# Substitutions in an antibody against a bacterial SCP orthologue domain

The starting design is an antibody Fv set against a loop and the neighboring helices of its target, a bacterial SCP orthologue domain-containing protein from Actinomycetes.

Target: MPAQPIPAEELRAAVEPVRAWLAGEAEQPPRAAVGAAVKTSARWLAQQAPGRSVEVRVPPHVAVQCIAGPRHTRGTPPNVVETDAATWLRLATGTLDWATAAADGKLTASGNRADLSGHLPLSPLSPSGRHRGQKPSPG

Starting design: VH: QVQLVQSGAEVKKPGASVKVSCKASGYDFTYSTTHWVRQAPGQGLEWMGRISPYTGRTKYAPRLQDRVTMTRDTSTSTVYMELSSLRSEDTAVYYCARSGDDNKDYWGQGTTVTVSS VL: DVVMTQSPLSLPVTLGQPASISCKSSQSVVKYGRYTYFNWFQQRPGQSPRRLIYEVSNRDSGVPDRFSGSGSGTDFTLKISRVEAEDVGVYYCMQYVQLPNTFGQGTRLEIK

Folding the sequences together gives this model.
């Protein structure tokens, strides 16, 4: 049975306590707030892009499977993305882009399909907040 | 394996400046904010300020804002704290600290700064 | 500034007996209706401080289960169920709900 969908407002509310910290404007919030933001955003991604072709790990908070595609075959590496909590949340909110995070060594992406750049930032969290998929990013 | 190693003890005269370094190893330097905390002899802990290694943004305790500067060098994973116009009441042990994602915090070993005439 | 007031400031305790340290904040250290920006630290003689308890009641890695934290809003307590020789030191509460971050005055725990 599918889980209840996460509404965009729940995602925004879960991320709100961490936004100033991610921007460098505030102290790191309590770990409970960081954990809630990470879990909700990763699960939102898995909801929007369901599948088992990529595993996203943000230890110790969450691991989700996402992205449609062929299942792992014997003799090929699994597709895994791993980041710390701050990096994940910066990618999810758009304060850090995928290419920069990868070039700076802030994420580990292994396997042929472990590129989430087309799925980040998460549209409810982008600075514009505009209708996603058919509308421009904030400018 | 995470370590914060600070520069050595300093003896300064009133009116001088001191710059203490705090070098991180064992984790990505940009993971978390570095705080500076000092402790005068026989006294409690006083928060001085913080710097985000990711953005370089700083916030300072209002009591020290006119005299403290924090900077970072991402290429060497090092944070610096500079305190100017030193007074005898600035004699203290100066600590750098940060939180990790492993349910631990990490503190430097402390740097003793002695201000004497 | 949020003022953090500890009591007692000096706490002599017999080995094996419980100890309790109170910390009161001058205003709430809760934000977003649920998250409490409050930690406890320990400083053993001659050492750097270390965090013991984060977010009121959660022990840091490697902290013995004889340490426990409780409280809410403005009133917080650190308890040691059975004091051991290694527990000698100064204990500080700290808030980080707003800048400047502030510590309590410290409670010096000593063995009688």

Numbering is sequential along each chain. Heavy-chain Arg50, Ser52, Arg57 and His35 meet the target's acidic stretch from Gly24 to Glu27. Light-chain tyrosines 32, 35 and 37 cover target Pro17, Pro29 and Pro30, while light-chain Glu55 hydrogen-bonds to the backbone just beyond.

All structures and binding changes here come from computational assessment of predicted interfaces, with nothing measured. Each design is built from and compared with the best so far, called the reference.

## Heavy-chain Asp102→Tyr + light-chain Tyr37→Arg + Tyr54→Arg

Asp102 grazes target Arg31, Tyr54 rests against it, and Tyr37 covers target Pro29 and Pro30. Introduce these substitutions and what you get is a steep decline in predicted binding. No reliable pose emerges, though new positive charges near Arg31 could be repelled.

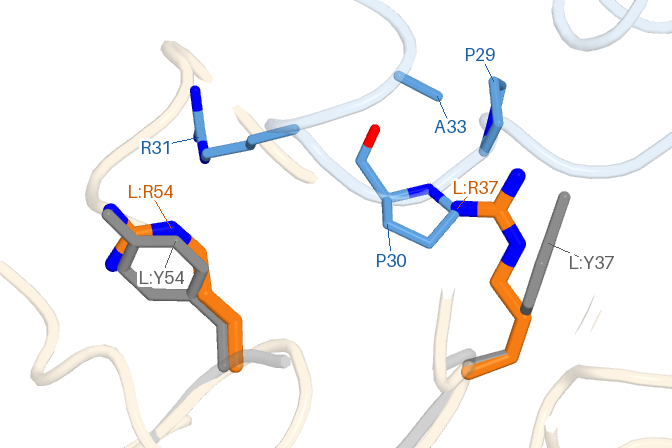
Light-chain Tyr37→Arg + Tyr54→Arg are overlaid on the reference pose near target Pro29, Pro30 and Arg31, with old side chains gray, new ones orange and target residues blue. These views use one predicted model apiece and draw its polar contacts as dashes; the description keeps to bonds found in a majority of the models.

## Heavy-chain Tyr54→Lys + light-chain Tyr32→Gly

Tyr54 lies against target Arg90, and Tyr32 against target Pro17. Under this pair, modelled affinity drops sharply. The binder cannot be placed with confidence. Lysine may repel Arg90, and glycine leaves no side chain to cover the proline.

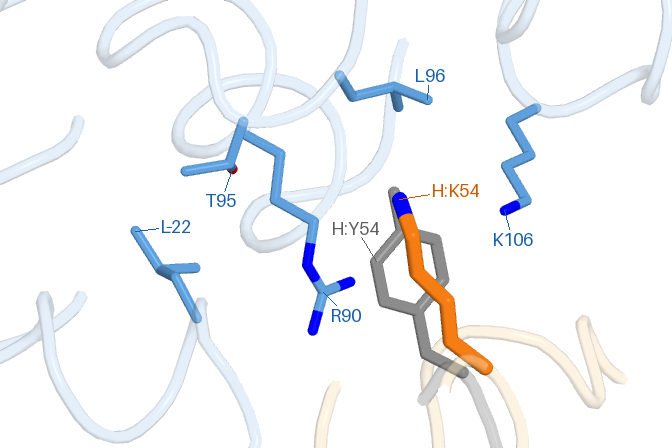
Heavy-chain Tyr54→Lys is overlaid on the reference pose near target Leu22, Arg90 and Lys106.

## Heavy-chain Tyr54→Leu + Asn103→Tyr + light-chain Glu55→Arg

Tyr54 contacts target Arg90, Asn103 hydrogen-bonds to target Arg31, and Glu55 to the backbone of Arg31 and Ala32. If all three are replaced, predicted binding falls a long way. The pose is uncertain, but one suspect is the new arginine, whose side chain cannot accept backbone hydrogen bonds as glutamate does.

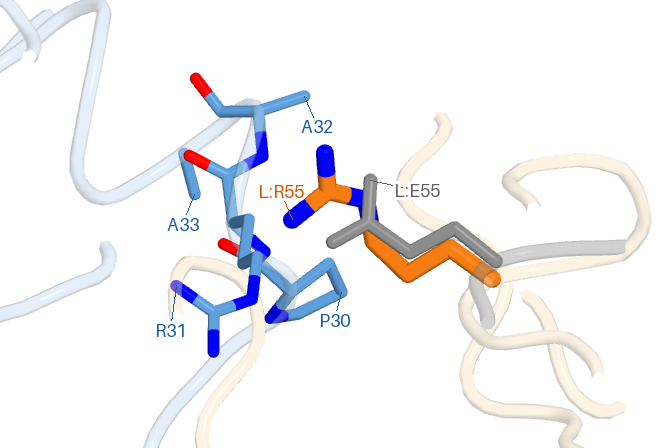
Light-chain Glu55→Arg is overlaid on the reference pose beside target Pro30 through Ala33.

## Heavy-chain Arg50→Glu + light-chain Tyr35→His + Thr36→Arg

Arg50 hydrogen-bonds to the target backbone at Gly24 and Glu25. Tyr35 spans target Pro17, Pro30, Ala32 and Ala33, while Thr36 brushes Pro30. The prediction classes this design as strongly affinity-reducing. Its contacts are unresolved, although glutamate seems ill suited to an acidic loop, and histidine to a nonpolar patch.

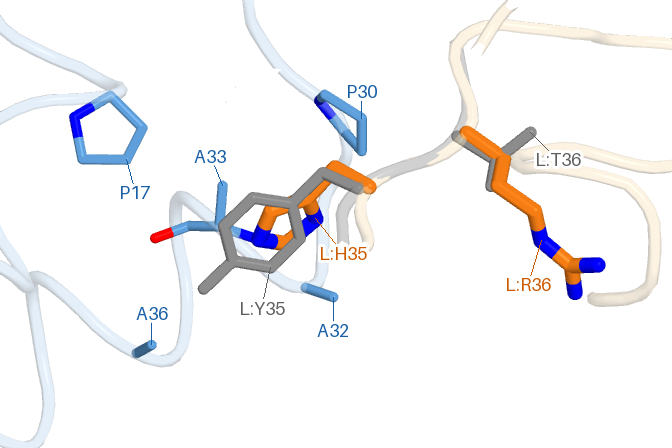
Light-chain Tyr35→His + Thr36→Arg are overlaid on the reference pose near target Pro17, Pro30 and Ala33.

## Light-chain Tyr35→Ile + Tyr37→Val

Both tyrosines lie on the target's proline-rich surface, sharing Pro30. In this variant, computed recognition of the target is poorer. No dependable pose results. Both replacements are hydrophobic, so the patch may need the reach and flat faces of the rings.

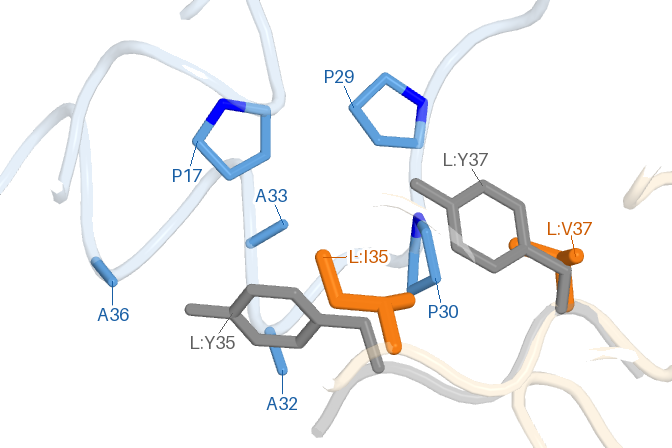
Light-chain Tyr35→Ile + Tyr37→Val are overlaid on the reference pose near target Pro17, Pro29 and Pro30.

## Heavy-chain Ser32→Thr

Ser32 has no persistent target contact. Introduce threonine and predicted binding hardly shifts. It also stays clear of the target, which probably explains why the extra methyl group matters little. The starting design remains the reference.

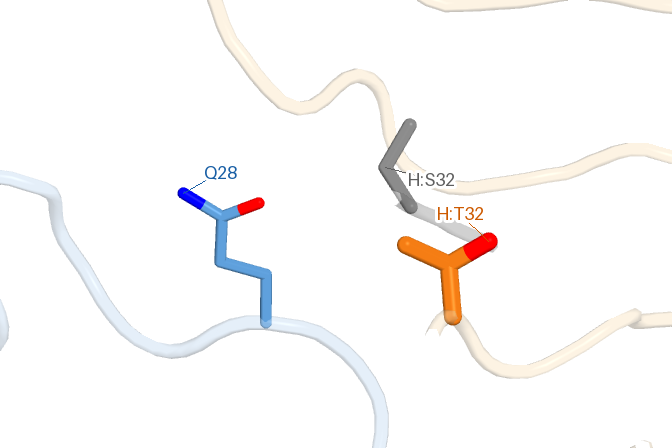
Heavy-chain Ser32→Thr is shown with target Gln28.

## Light-chain Tyr32→His

Tyr32 rests on target Pro17. Under this substitution, expected affinity goes down. The new pose is unreliable, but a smaller, more polar ring plausibly covers proline less well.

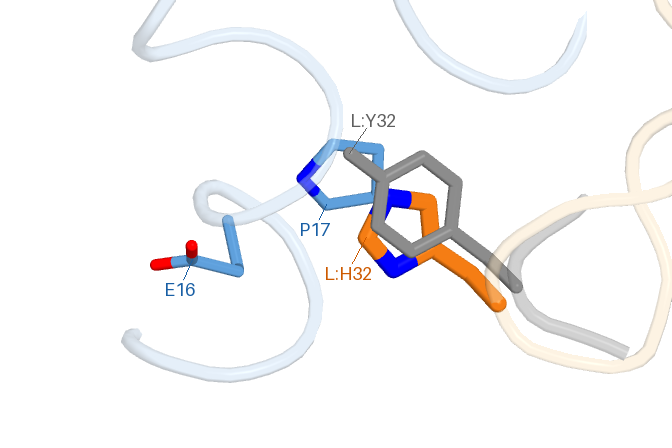
Light-chain Tyr32→His is shown with target Glu16 and Pro17.

## Light-chain Asn58→Ile

Asn58, in CDR-L2, makes no lasting contact with the target. If isoleucine takes its place, predicted binding goes up, and this design becomes the reference. Ile58 makes no lasting contact either. Elsewhere, heavy-chain Tyr31 shifts from target Asp84 to Arg90, and heavy-chain Asn103 loses its hydrogen bond to target Arg31. These contacts do not clearly explain the gain.

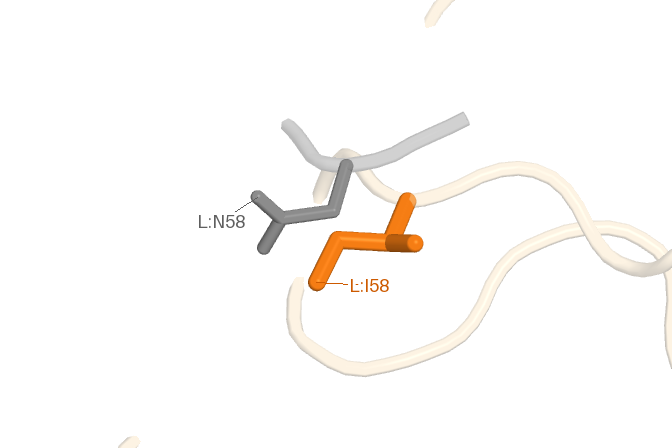
Light-chain Asn58→Ile is shown with no target residue near enough to draw.

## Heavy-chain Tyr31→Gln + Thr33→Leu + light-chain Tyr96→Glu

Tyr31 contacts target Arg90 and Lys106, Thr33 skims target Ala26, and Tyr96 leans on target Glu27 and Pro30. This combination is computed to be affinity-reducing and is set aside. Leu33 settles against target Glu25 through Glu27, but Gln31 disengages and light-chain Asn101 loses its hydrogen bond to Glu27. The binder's Glu96 only grazes that glutamate, perhaps because like charges repel.

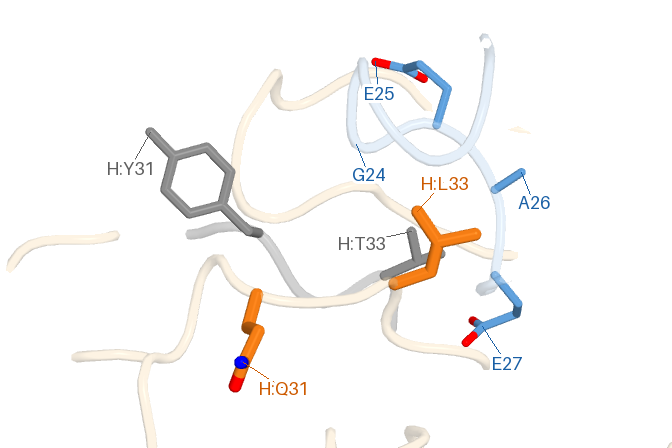
Heavy-chain Tyr31→Gln + Thr33→Leu are shown near target Gly24 through Glu27, with the reference overlaid on the new pose.

## Heavy-chain His35→Tyr + Arg50→Lys

His35 sits against target Glu27, and Arg50 hydrogen-bonds to the backbone of target Glu25. In this variant, modelled recognition is better, so both substitutions carry forward. Lys50 keeps the backbone bond and adds a salt bridge to Glu27, which Tyr35 scarcely reaches. Heavy-chain Thr55 gains a hydrogen bond to Glu25. Better pairing with the acidic loop may account for the gain.

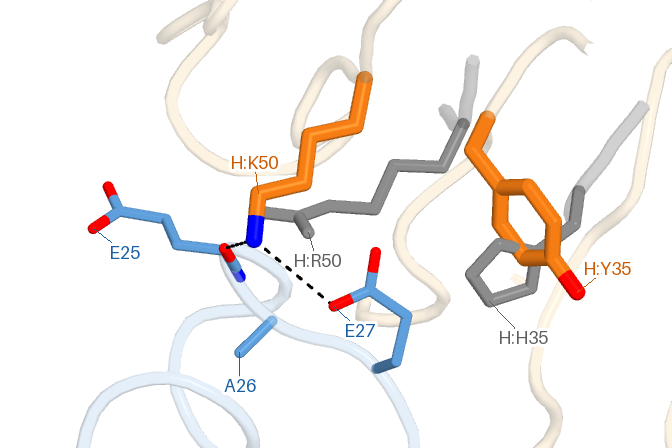
Heavy-chain His35→Tyr + Arg50→Lys are shown with target Glu25, Ala26 and Glu27.

## Heavy-chain Thr34→Ser + Pro53→Phe + light-chain Tyr96→Ile

Thr34 has no stable target contact, Pro53 brushes target Gly24, and Tyr96 rests on target Glu27. Introduce the three substitutions and you get improved predicted binding, and a new reference. Ser34 stays out of contact, while Phe53 and Ile96 only skim Gly24 and Glu27, respectively. The contacts leave the improvement unexplained, and no single substitution can be credited.

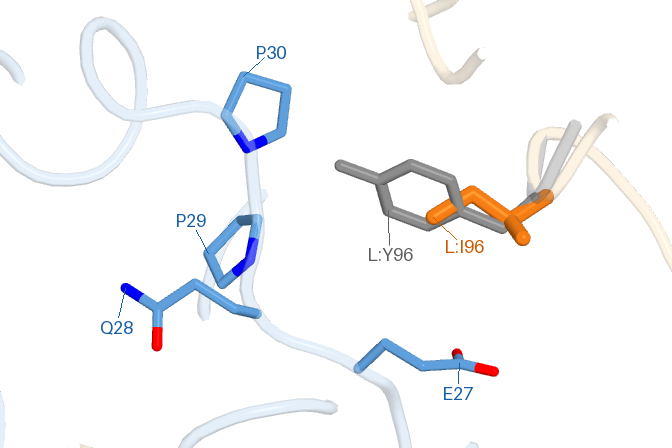
Light-chain Tyr96→Ile is shown with target Glu27 through Pro30.

## Heavy-chain Phe53→His + light-chain Tyr35→Ser + Leu99→Asp

Phe53 and Leu99 lightly touch target Gly24 and Gly139, respectively, while Tyr35 covers the proline and alanine patch. Under these substitutions, predicted affinity plunges. There is no trustworthy pose, but losing the broad Tyr35 ring is a likely contributor.

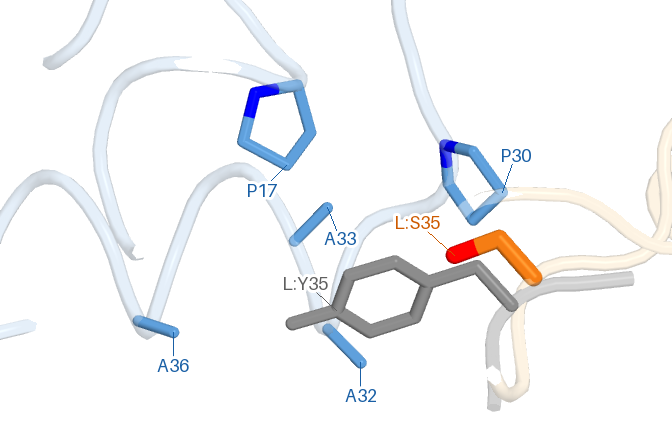
Light-chain Tyr35→Ser is shown with target Pro17, Pro30, Ala32 and Ala33.

## Heavy-chain Asn103→Glu + light-chain Tyr32→Trp + Tyr37→Asn

These binder residues lie against target Gln28, Pro17 and Pro30, respectively. If all three change, computed binding falls steeply. Yet Glu103 forms a salt bridge with target Arg31, and Trp32 reaches target Pro17 and Pro29. Asn37 no longer covers Pro30, a loss that may outweigh those additions.

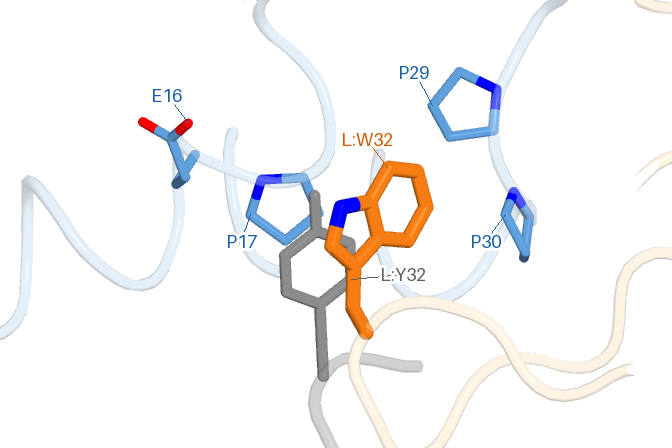
Light-chain Tyr32→Trp is shown with target Pro17, Pro29 and Pro30.

## Heavy-chain Tyr35→His

This substitution restores the starting residue where Tyr35 grazes target Glu27. The prediction is roughly affinity-neutral, and the reference keeps tyrosine. Histidine touches Glu27 just as lightly. This suggests that heavy-chain Lys50 drove the earlier paired gain, although other positions have since changed.

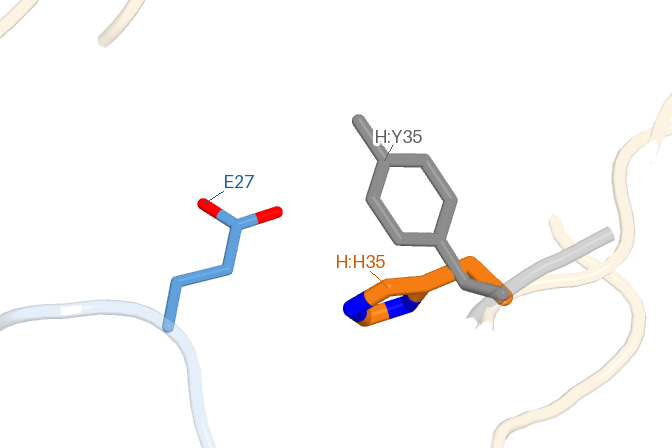
Heavy-chain Tyr35→His is shown with target Glu27.

## Light-chain Tyr54→Leu

This framework tyrosine now only brushes target Arg31. In the leucine variant, predicted recognition is poorer, so tyrosine stays. Leu54 has no lasting target contact, though heavy-chain Asn103 gains a backbone hydrogen bond to target Gln28. Even a glancing aromatic contact with arginine may be useful.

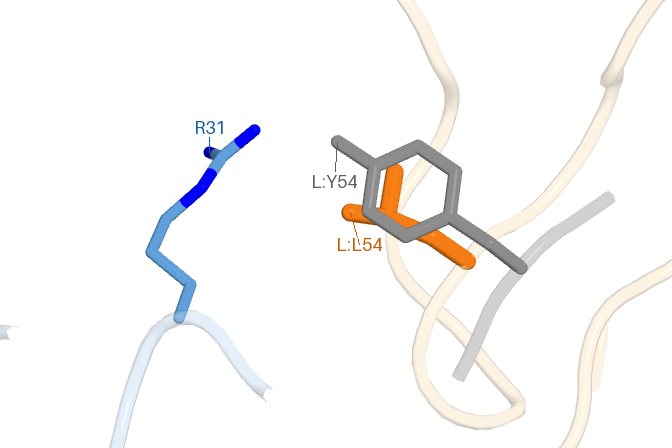
Light-chain Tyr54→Leu is shown with target Arg31.

## The resulting design

The best design overall carries heavy-chain Thr34→Ser + His35→Tyr + Arg50→Lys + Pro53→Phe and light-chain Asn58→Ile + Tyr96→Ile. It is predicted to bind far better than the start, with moderate confidence in the modelled interface.

Final design: VH: QVQLVQSGAEVKKPGASVKVSCKASGYDFTYSTSYWVRQAPGQGLEWMGKISFYTGRTKYAPRLQDRVTMTRDTSTSTVYMELSSLRSEDTAVYYCARSGDDNKDYWGQGTTVTVSS VL: DVVMTQSPLSLPVTLGQPASISCKSSQSVVKYGRYTYFNWFQQRPGQSPRRLIYEVSIRDSGVPDRFSGSGSGTDFTLKISRVEAEDVGVYYCMQIVQLPNTFGQGTRLEIK

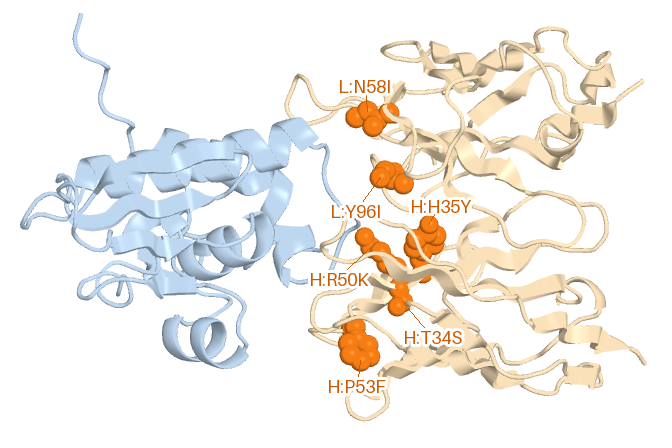
The final complex is shown with the target pale blue, the binder pale orange and side chains that differ from the start as orange spheres.

## What this target wants

Over the target's prolines, the predictions favor tyrosines at light-chain 32, 35 and 37, though the evidence for 35 and 37 comes only from combined substitutions. Beside target Arg31, they favor tyrosine at light-chain 54 and, less directly, a hydrogen-bond acceptor such as light-chain Glu55.

Along the acidic loop, they favor positive charges and hydroxyl groups: heavy-chain Lys50, Arg57, Thr33, Ser52 and Thr55. Lys50 keeps its backbone bond in the final model, although its salt bridge does not persist. Farther out, heavy-chain Asp28 and Asp101 pair with target Lys106 and Arg90, and heavy-chain Tyr31 rests on Arg90.

The predictions argue against smaller side chains over the prolines and, more tentatively, against positive charges near target Arg31 or Arg90 and negative charges facing target Glu25 and Glu27.